A tyrosine stands near the end of one target helix, presenting a flat ring and a hydroxyl beside a stretch of leucines and a valine. The target is a GHKL domain-containing protein from Pedobacter sp., and the binder is a 65-residue minibinder with two helices.

Target sequence: MSISDHQKIPQLLLKLAELLRYSVYDATEVYVPLKSEMAYIQNYIDFEKIRIGDRLVLTEEIEEMLHPEIKIAPMLLIVFIENAFKHSRNTASPEIFVDIKLKVWGNSILFLVKNSFGIEKEENNMLAKSGGIGLTNVSKRLELLYPNGHELVVKSDERFYSVELRLNIK

Starting binder: SENAEEIAVLKKELRQEKKRVKELEKEFKEAKSDEEKIEKFEEMKEAILRSFNLQAEILDVKRNQ

The two are predicted to dock like this:
Amino acid sequence: MSISDHQKIPQLLLKLAELLRYSVYDATEVYVPLKSEMAYIQNYIDFEKIRIGDRLVLTEEIEEMLHPEIKIAPMLLIVFIENAFKHSRNTASPEIFVDIKLKVWGNSILFLVKNSFGIEKEENNMLAKSGGIGLTNVSKRLELLYPNGHELVVKSDERFYSVELRLNIK
Amino acid sequence: SENAEEIAVLKKELRQEKKRVKELEKEFKEAKSDEEKIEKFEEMKEAILRSFNLQAEILDVKRNQ
Repeated sequence: MSISDHQKIPQLLLKLAELLRYSVYDATEVYVPLKSEMAYIQNYIDFEKIRIGDRLVLTEEIEEMLHPEIKIAPMLLIVFIENAFKHSRNTASPEIFVDIKLKVWGNSILFLVKNSFGIEKEENNMLAKSGGIGLTNVSKRLELLYPNGHELVVKSDERFYSVELRLNIK
Repeated sequence: SENAEEIAVLKKELRQEKKRVKELEKEFKEAKSDEEKIEKFEEMKEAILRSFNLQAEILDVKRNQ
């Protein structure tokens, strides 16, 4: 991480806070444009790239031509991305792998995030607790807001953890 | 009715969470180190997620009338 990149951390955090503040205080709707969720995601990825530095091997396959009318409940996708970075960061591994895919087909979103993990150090319990709270929140909101319009599949093996979300919107 | 009472309770909880978010945002802006800012940002996100759950619960109660 360069010195100029390190000085960007407070600015990126402020930007993330501003994006979240709008969703909480200024919006009157339960749903936000997918474009807004993606803007938050991109800023968070930039933050993590600086924070993790050269250990990070990131693959992004995010559809760039998002239809402006698509709306989503706020902070659904980002929770899985945050968990992927948190789980992979707290390992002893020399490299951290994160793979993020997003595809939009009509009224369907297909989202995949996959992260590496390795032999745990003494803080494994803290990472699980942080991931659990976010997943509990998202699972509850998926059931309340998309009761017949989502499918969430979580898979893991010895080295990788993955989440696949299919979301039918509108 | 029972739905009106449930919505009123949820709205009170939502106001409390929004107040907590505002307090945490102030602490985040006042934090001096990057690590302290990150910690306060994470606390603020958790309060925001709780507020979104409350909003979803309110909508669900309204839809089931």

All structures and binding outcomes here are computed estimates, and none has been measured. Each mutant is built on, and compared with, the working design, meaning the best so far. Mutated positions always belong to the binder.

## Mutant 1

Q: What follows from D to Y at position 34 and A to M at position 56?

A: Predicted affinity is far lower. The tyrosine leaves target I9 and P10 for L12 and L16, while the methionine keeps alanine's partners, target R141, L144 and L145. The binder shifts, and its K18 and V21 lose target Y25. Added bulk may displace it, though neither mutation is tested alone.

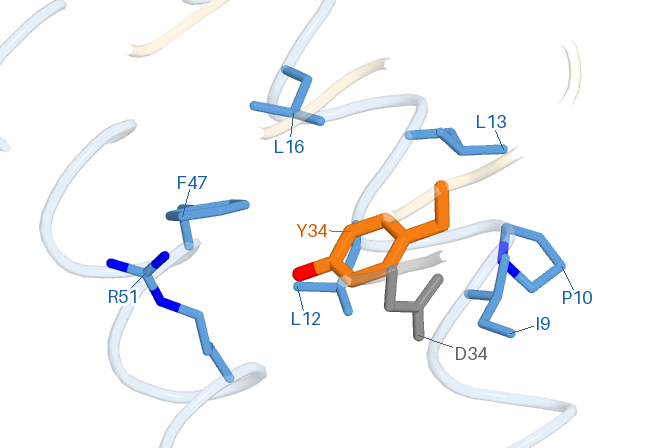
D to Y at position 34 near target I9, P10, L12 and L16, with the old side chain gray, the new one orange and target residues blue. In every panel, a dashed line is a polar contact in that particular model; a bond that most other predictions lack is treated as absent in the text.

## Mutant 2

Q: How does the design fare with I to M at position 48, F to Y at position 52 and E to D at position 57?

A: It is predicted to bind more weakly. Positions 48 and 52, both in helix 2, let go of target V24, and the shorter D57 keeps the salt bridge to target K140 but no longer packs against it. Poorer packing is a plausible shared cause.

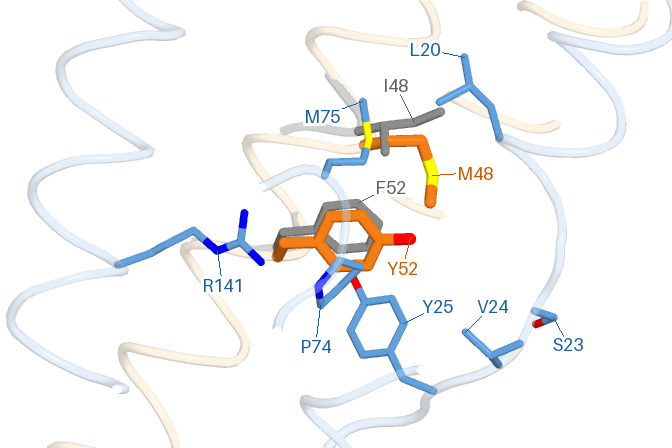
F to Y at position 52 and I to M at position 48, with target L20, S23, V24, P74 and M75.

## Mutant 3

Q: What does F to A at position 52 do?

A: Predicted affinity is higher, and this becomes the working design. The ring lay against target S23, V24, P74, M75 and R141; alanine keeps only V24 and R141. Binder K18 and K22 lose backbone hydrogen bonds to target Y25, but binder V21, K37 and I48 reach target R21, P10 and Y25, respectively. Removing the ring may let the helices settle more comfortably.

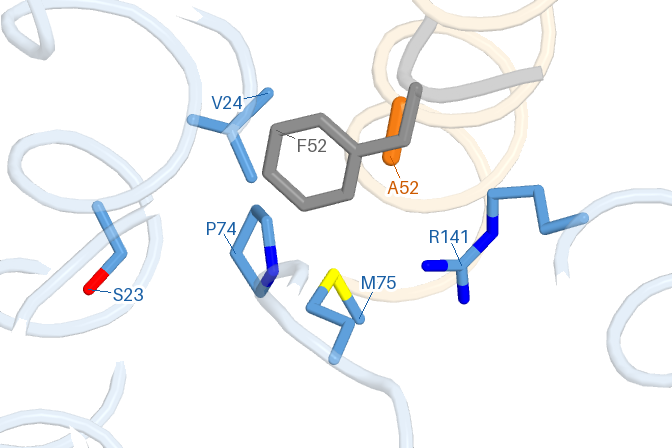
F to A at position 52, with target S23, V24, P74, M75 and R141.

## Mutant 4

Q: What about S to I at position 51?

A: The mutation is predicted to be harmful. Serine touches and hydrogen-bonds to target Y25, whereas isoleucine has no hydroxyl and rests on target V24 instead. Binder I48 also loses Y25, so a looser hold on that tyrosine may explain the result.

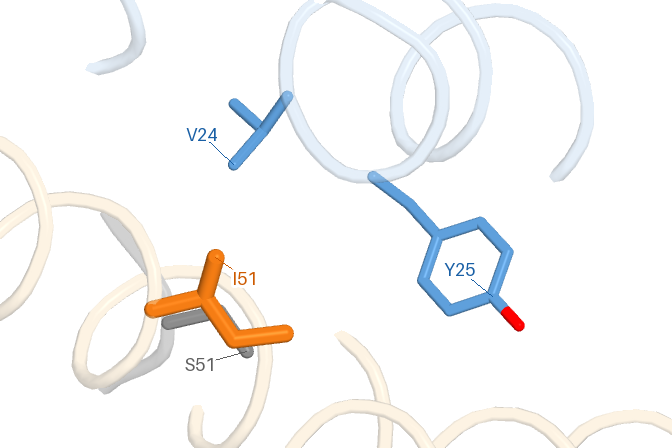
S to I at position 51, with target V24 and Y25.

## Mutant 5

Q: What is the effect of K to G at position 45?

A: Predicted affinity is about the same, and the working design stands. Lysine packs against target L20 and forms a salt bridge with target E82; glycine only grazes target L20 and M75. The bridge apparently adds little, perhaps because pairing the charges costs them their surrounding water.

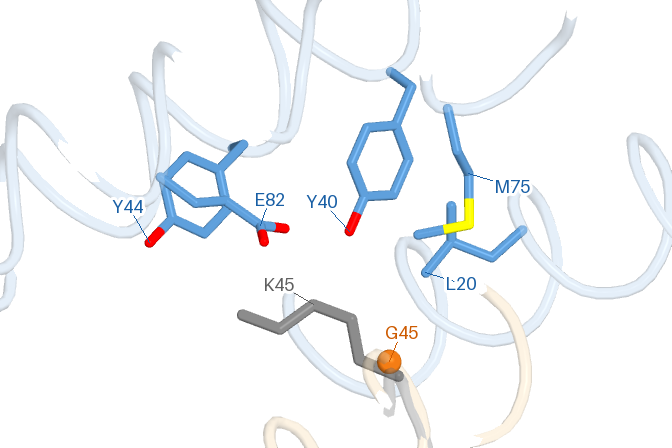
K to G at position 45, with target L20, M75 and E82.

## Mutant 6

Q: What comes of D to A at position 34, I to V at position 48 and L to I at position 59?

A: The set is predicted to be harmless, and is not kept. Alanine loses target I9, valine gives up target L20, V24 and Y25 while gaining S23, and position 59 stays on target V30. The binder shifts, and new packing from its E25 and F28 may offset the losses.

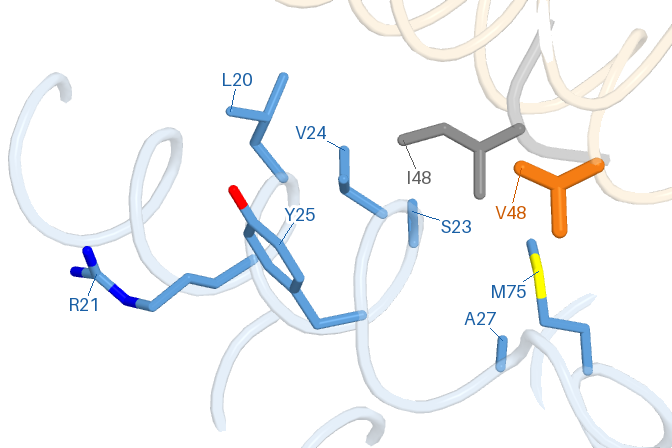
I to V at position 48, with target L20, S23, V24, Y25 and M75.

## Mutant 7

Q: How do I to T at position 38, A to S at position 47 and E to L at position 57 turn out?

A: This mutant is predicted to bind far more weakly. Isoleucine nestled against target L13, F47 and R51, but threonine merely brushes target I9. Serine has no lasting partner, and leucine trades the salt bridge with target K140 for packing on N137, K140 and R141. The binder sits differently altogether, so no single mutation can be blamed.

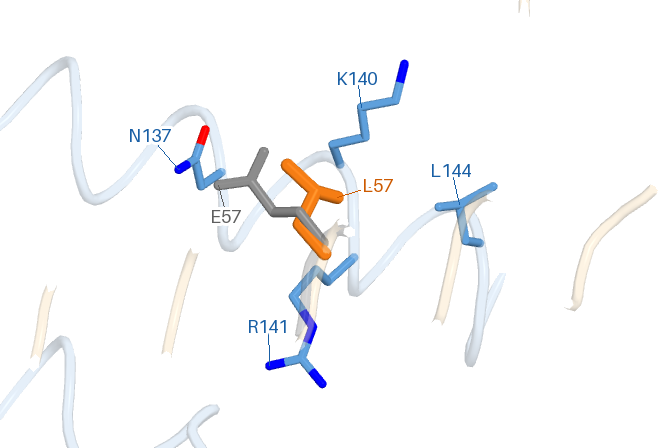
E to L at position 57, with the old binder laid onto the new pose beside target N137, K140, R141 and L144.

## Mutant 8

Q: What happens with K to L at position 45, I to L at position 48 and L to H at position 59?

A: The binder is predicted to bind more tightly, and all three mutations enter the working design. L45 drops the salt bridge and lies against target M75 and E82. L48 keeps target L20, V24, Y25 and M75 and adds R21, while H59 adds target L145 to V30. Better coverage of a largely nonpolar surface is a likely reason, with the credit shared.

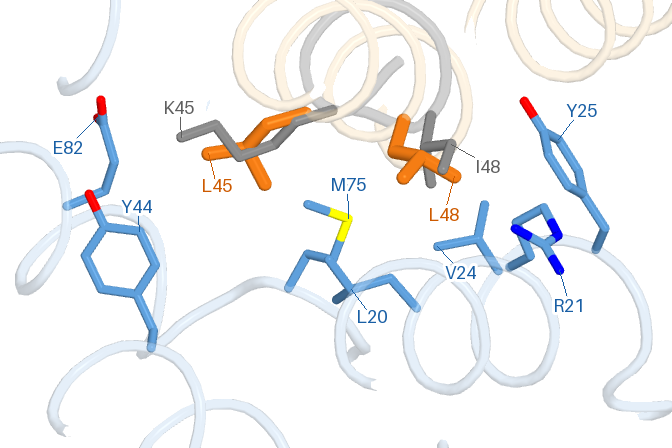
I to L at position 48 and K to L at position 45, with target L20, R21, V24, Y25, M75 and E82.

## Mutant 9

Q: What results from L to I at position 49 and N to D at position 53?

A: The pair is predicted to be helpful and is carried forward. Isoleucine keeps target V79 but releases target M75, which binder A52 now touches. Asparagine hydrogen-bonded to target N137 and R141; aspartate forms a salt bridge with R141 instead. That charge pairing may drive the gain, though it is not isolated.

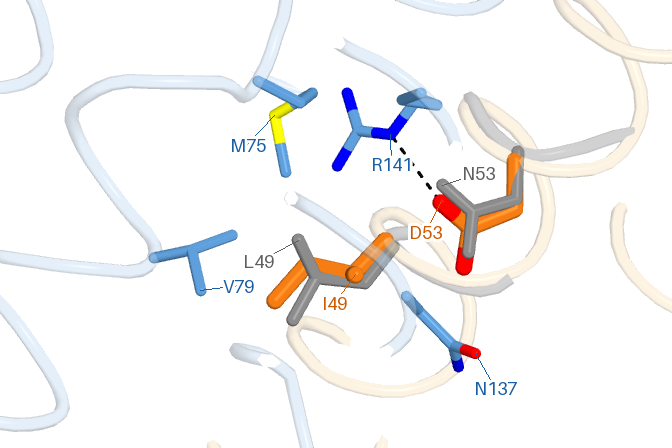
L to I at position 49 and N to D at position 53, with target M75, V79, N137 and R141.

## Mutant 10

Q: What does I to D at position 38 do?

A: Predicted affinity is lower. Aspartate gains a salt bridge with target R51 but abandons target I9, L13 and F47, and binder D34 and F41 lose packing too. The charge pair seems a poor substitute for nonpolar contact here.

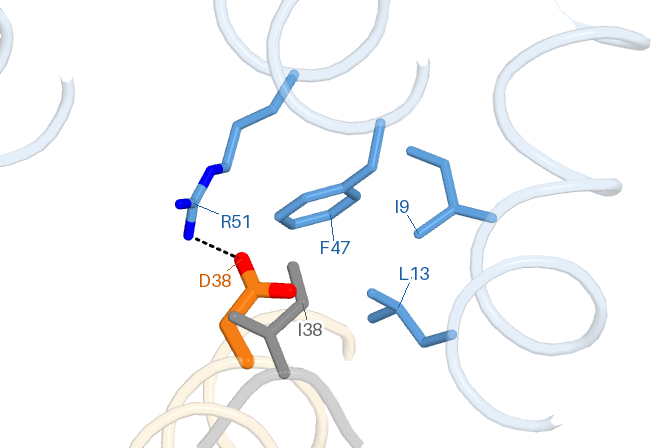
I to D at position 38, with target I9, L13, F47 and R51.

## Mutant 11

Q: What follows from K to R at position 22 and E to A at position 46?

A: Predicted affinity hardly moves, and neither is kept. Neither position has a lasting target contact before or after.

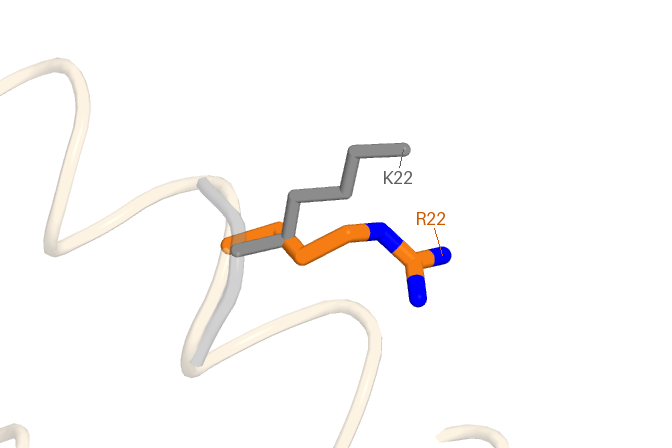
K to R at position 22, with no target residue close enough to draw.

## Mutant 12

Q: What about V to I at position 9?

A: It is predicted to be harmless, and is set aside. This helix 1 position lies away from the target. Elsewhere, binder D34 slips off target I9 without evident cost.

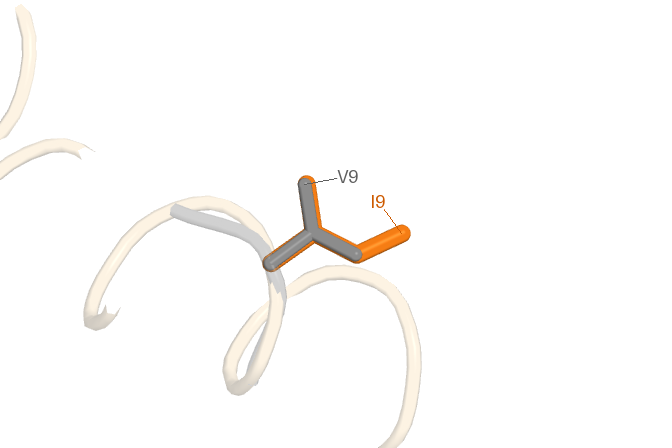
V to I at position 9, with no target residue in range.

## Mutant 13

Q: How does E to Q at position 25 fare?

A: Predicted binding is much the same, so glutamate stays. It pairs with target R21 but sits near the like charge of target E18. Glutamine hydrogen-bonds to R21, and the lost attraction and repulsion may cancel.

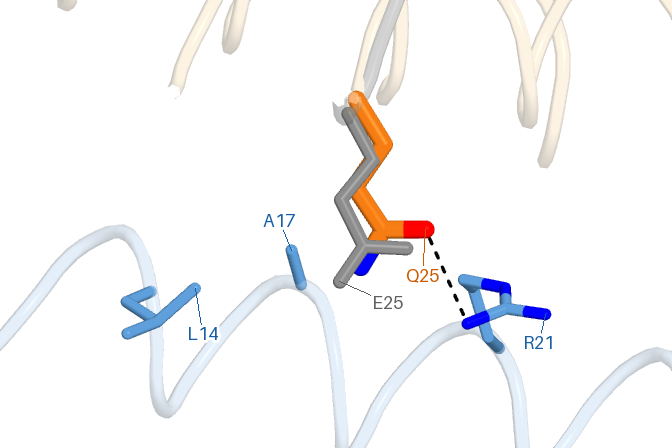
E to Q at position 25, with target L14, A17 and R21.

## Mutant 14

Q: What is the effect of N to R at position 64?

A: The mutation is predicted to be neutral and is dropped. At the tip of helix 2, neither side chain settles on the target.

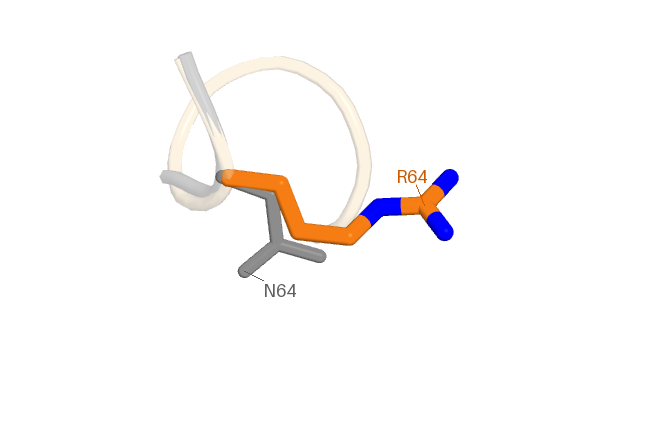
N to R at position 64, with no target residue nearby.

## Mutant 15

Q: What comes of E to Q at position 27?

A: Predicted affinity is essentially unchanged, and so is the working design. Neither residue holds a target contact, so the lost charge probably matters little.

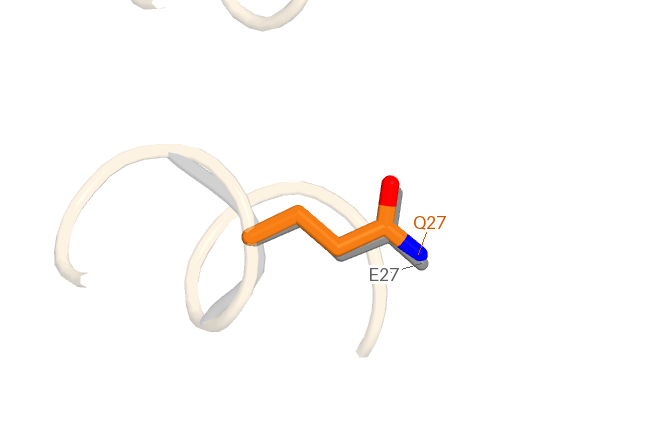
E to Q at position 27, with no target residue near enough to show.

## Mutant 16

Q: What happens with D to V at position 34 and S to I at position 51?

A: Together they are predicted to be harmless, and are not adopted. Valine adds target H6 to I9 and P10. Isoleucine again forfeits the hydrogen bond but, unlike in mutant 4, packs against target Y25 as well as V24. That retained contact, or help from valine, may explain the difference.

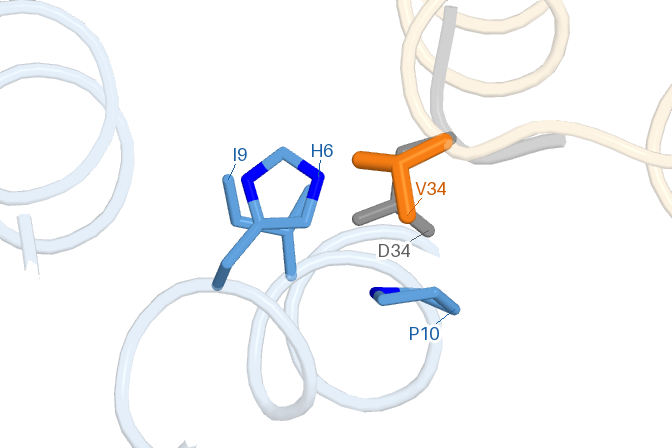
D to V at position 34, with target H6, I9 and P10.

## The final design

The best design is mutant 9, carrying L45, L48, I49, A52, D53 and H59. It is predicted to bind far more tightly than the start, with a confidently modelled interface.

Final binder: SENAEEIAVLKKELRQEKKRVKELEKEFKEAKSDEEKIEKFEEMLEALIRSADLQAEIHDVKRNQ

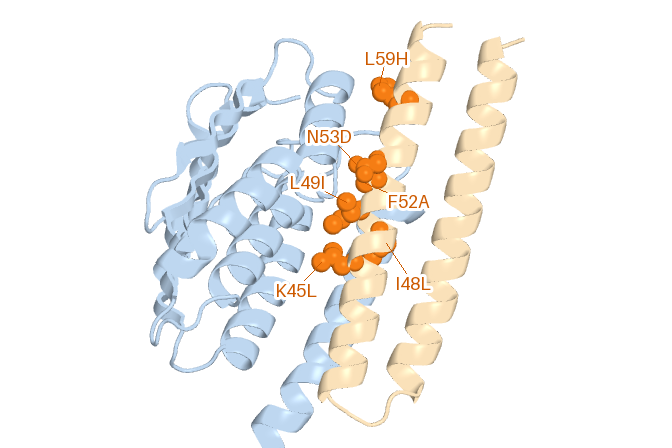
The final complex, with the target pale blue, the binder pale orange and side chains that differ from the start as orange spheres.

## What the target wants

The predictions favor a mostly nonpolar face along helix 2: I38 against target I9, L13 and F47, F41 against target L13, L16 and L20, L48 against target L20, V24 and Y25, and I49 against target V79. Binder F28 and V21 support it from helix 1, though they and F41 are never varied.

They also favor a small residue at position 52, contact with target Y25 from position 51, and, as parts of combined changes, aspartate at 53 opposite target R141 and histidine at 59 beside target V30 and L145. Position 45 takes leucine and seems not to need a charge.

They argue against an aromatic ring at 52, an acid at 38, and enlarging 34 and 56 together. Changes at positions clear of the target leave predicted affinity about where it is.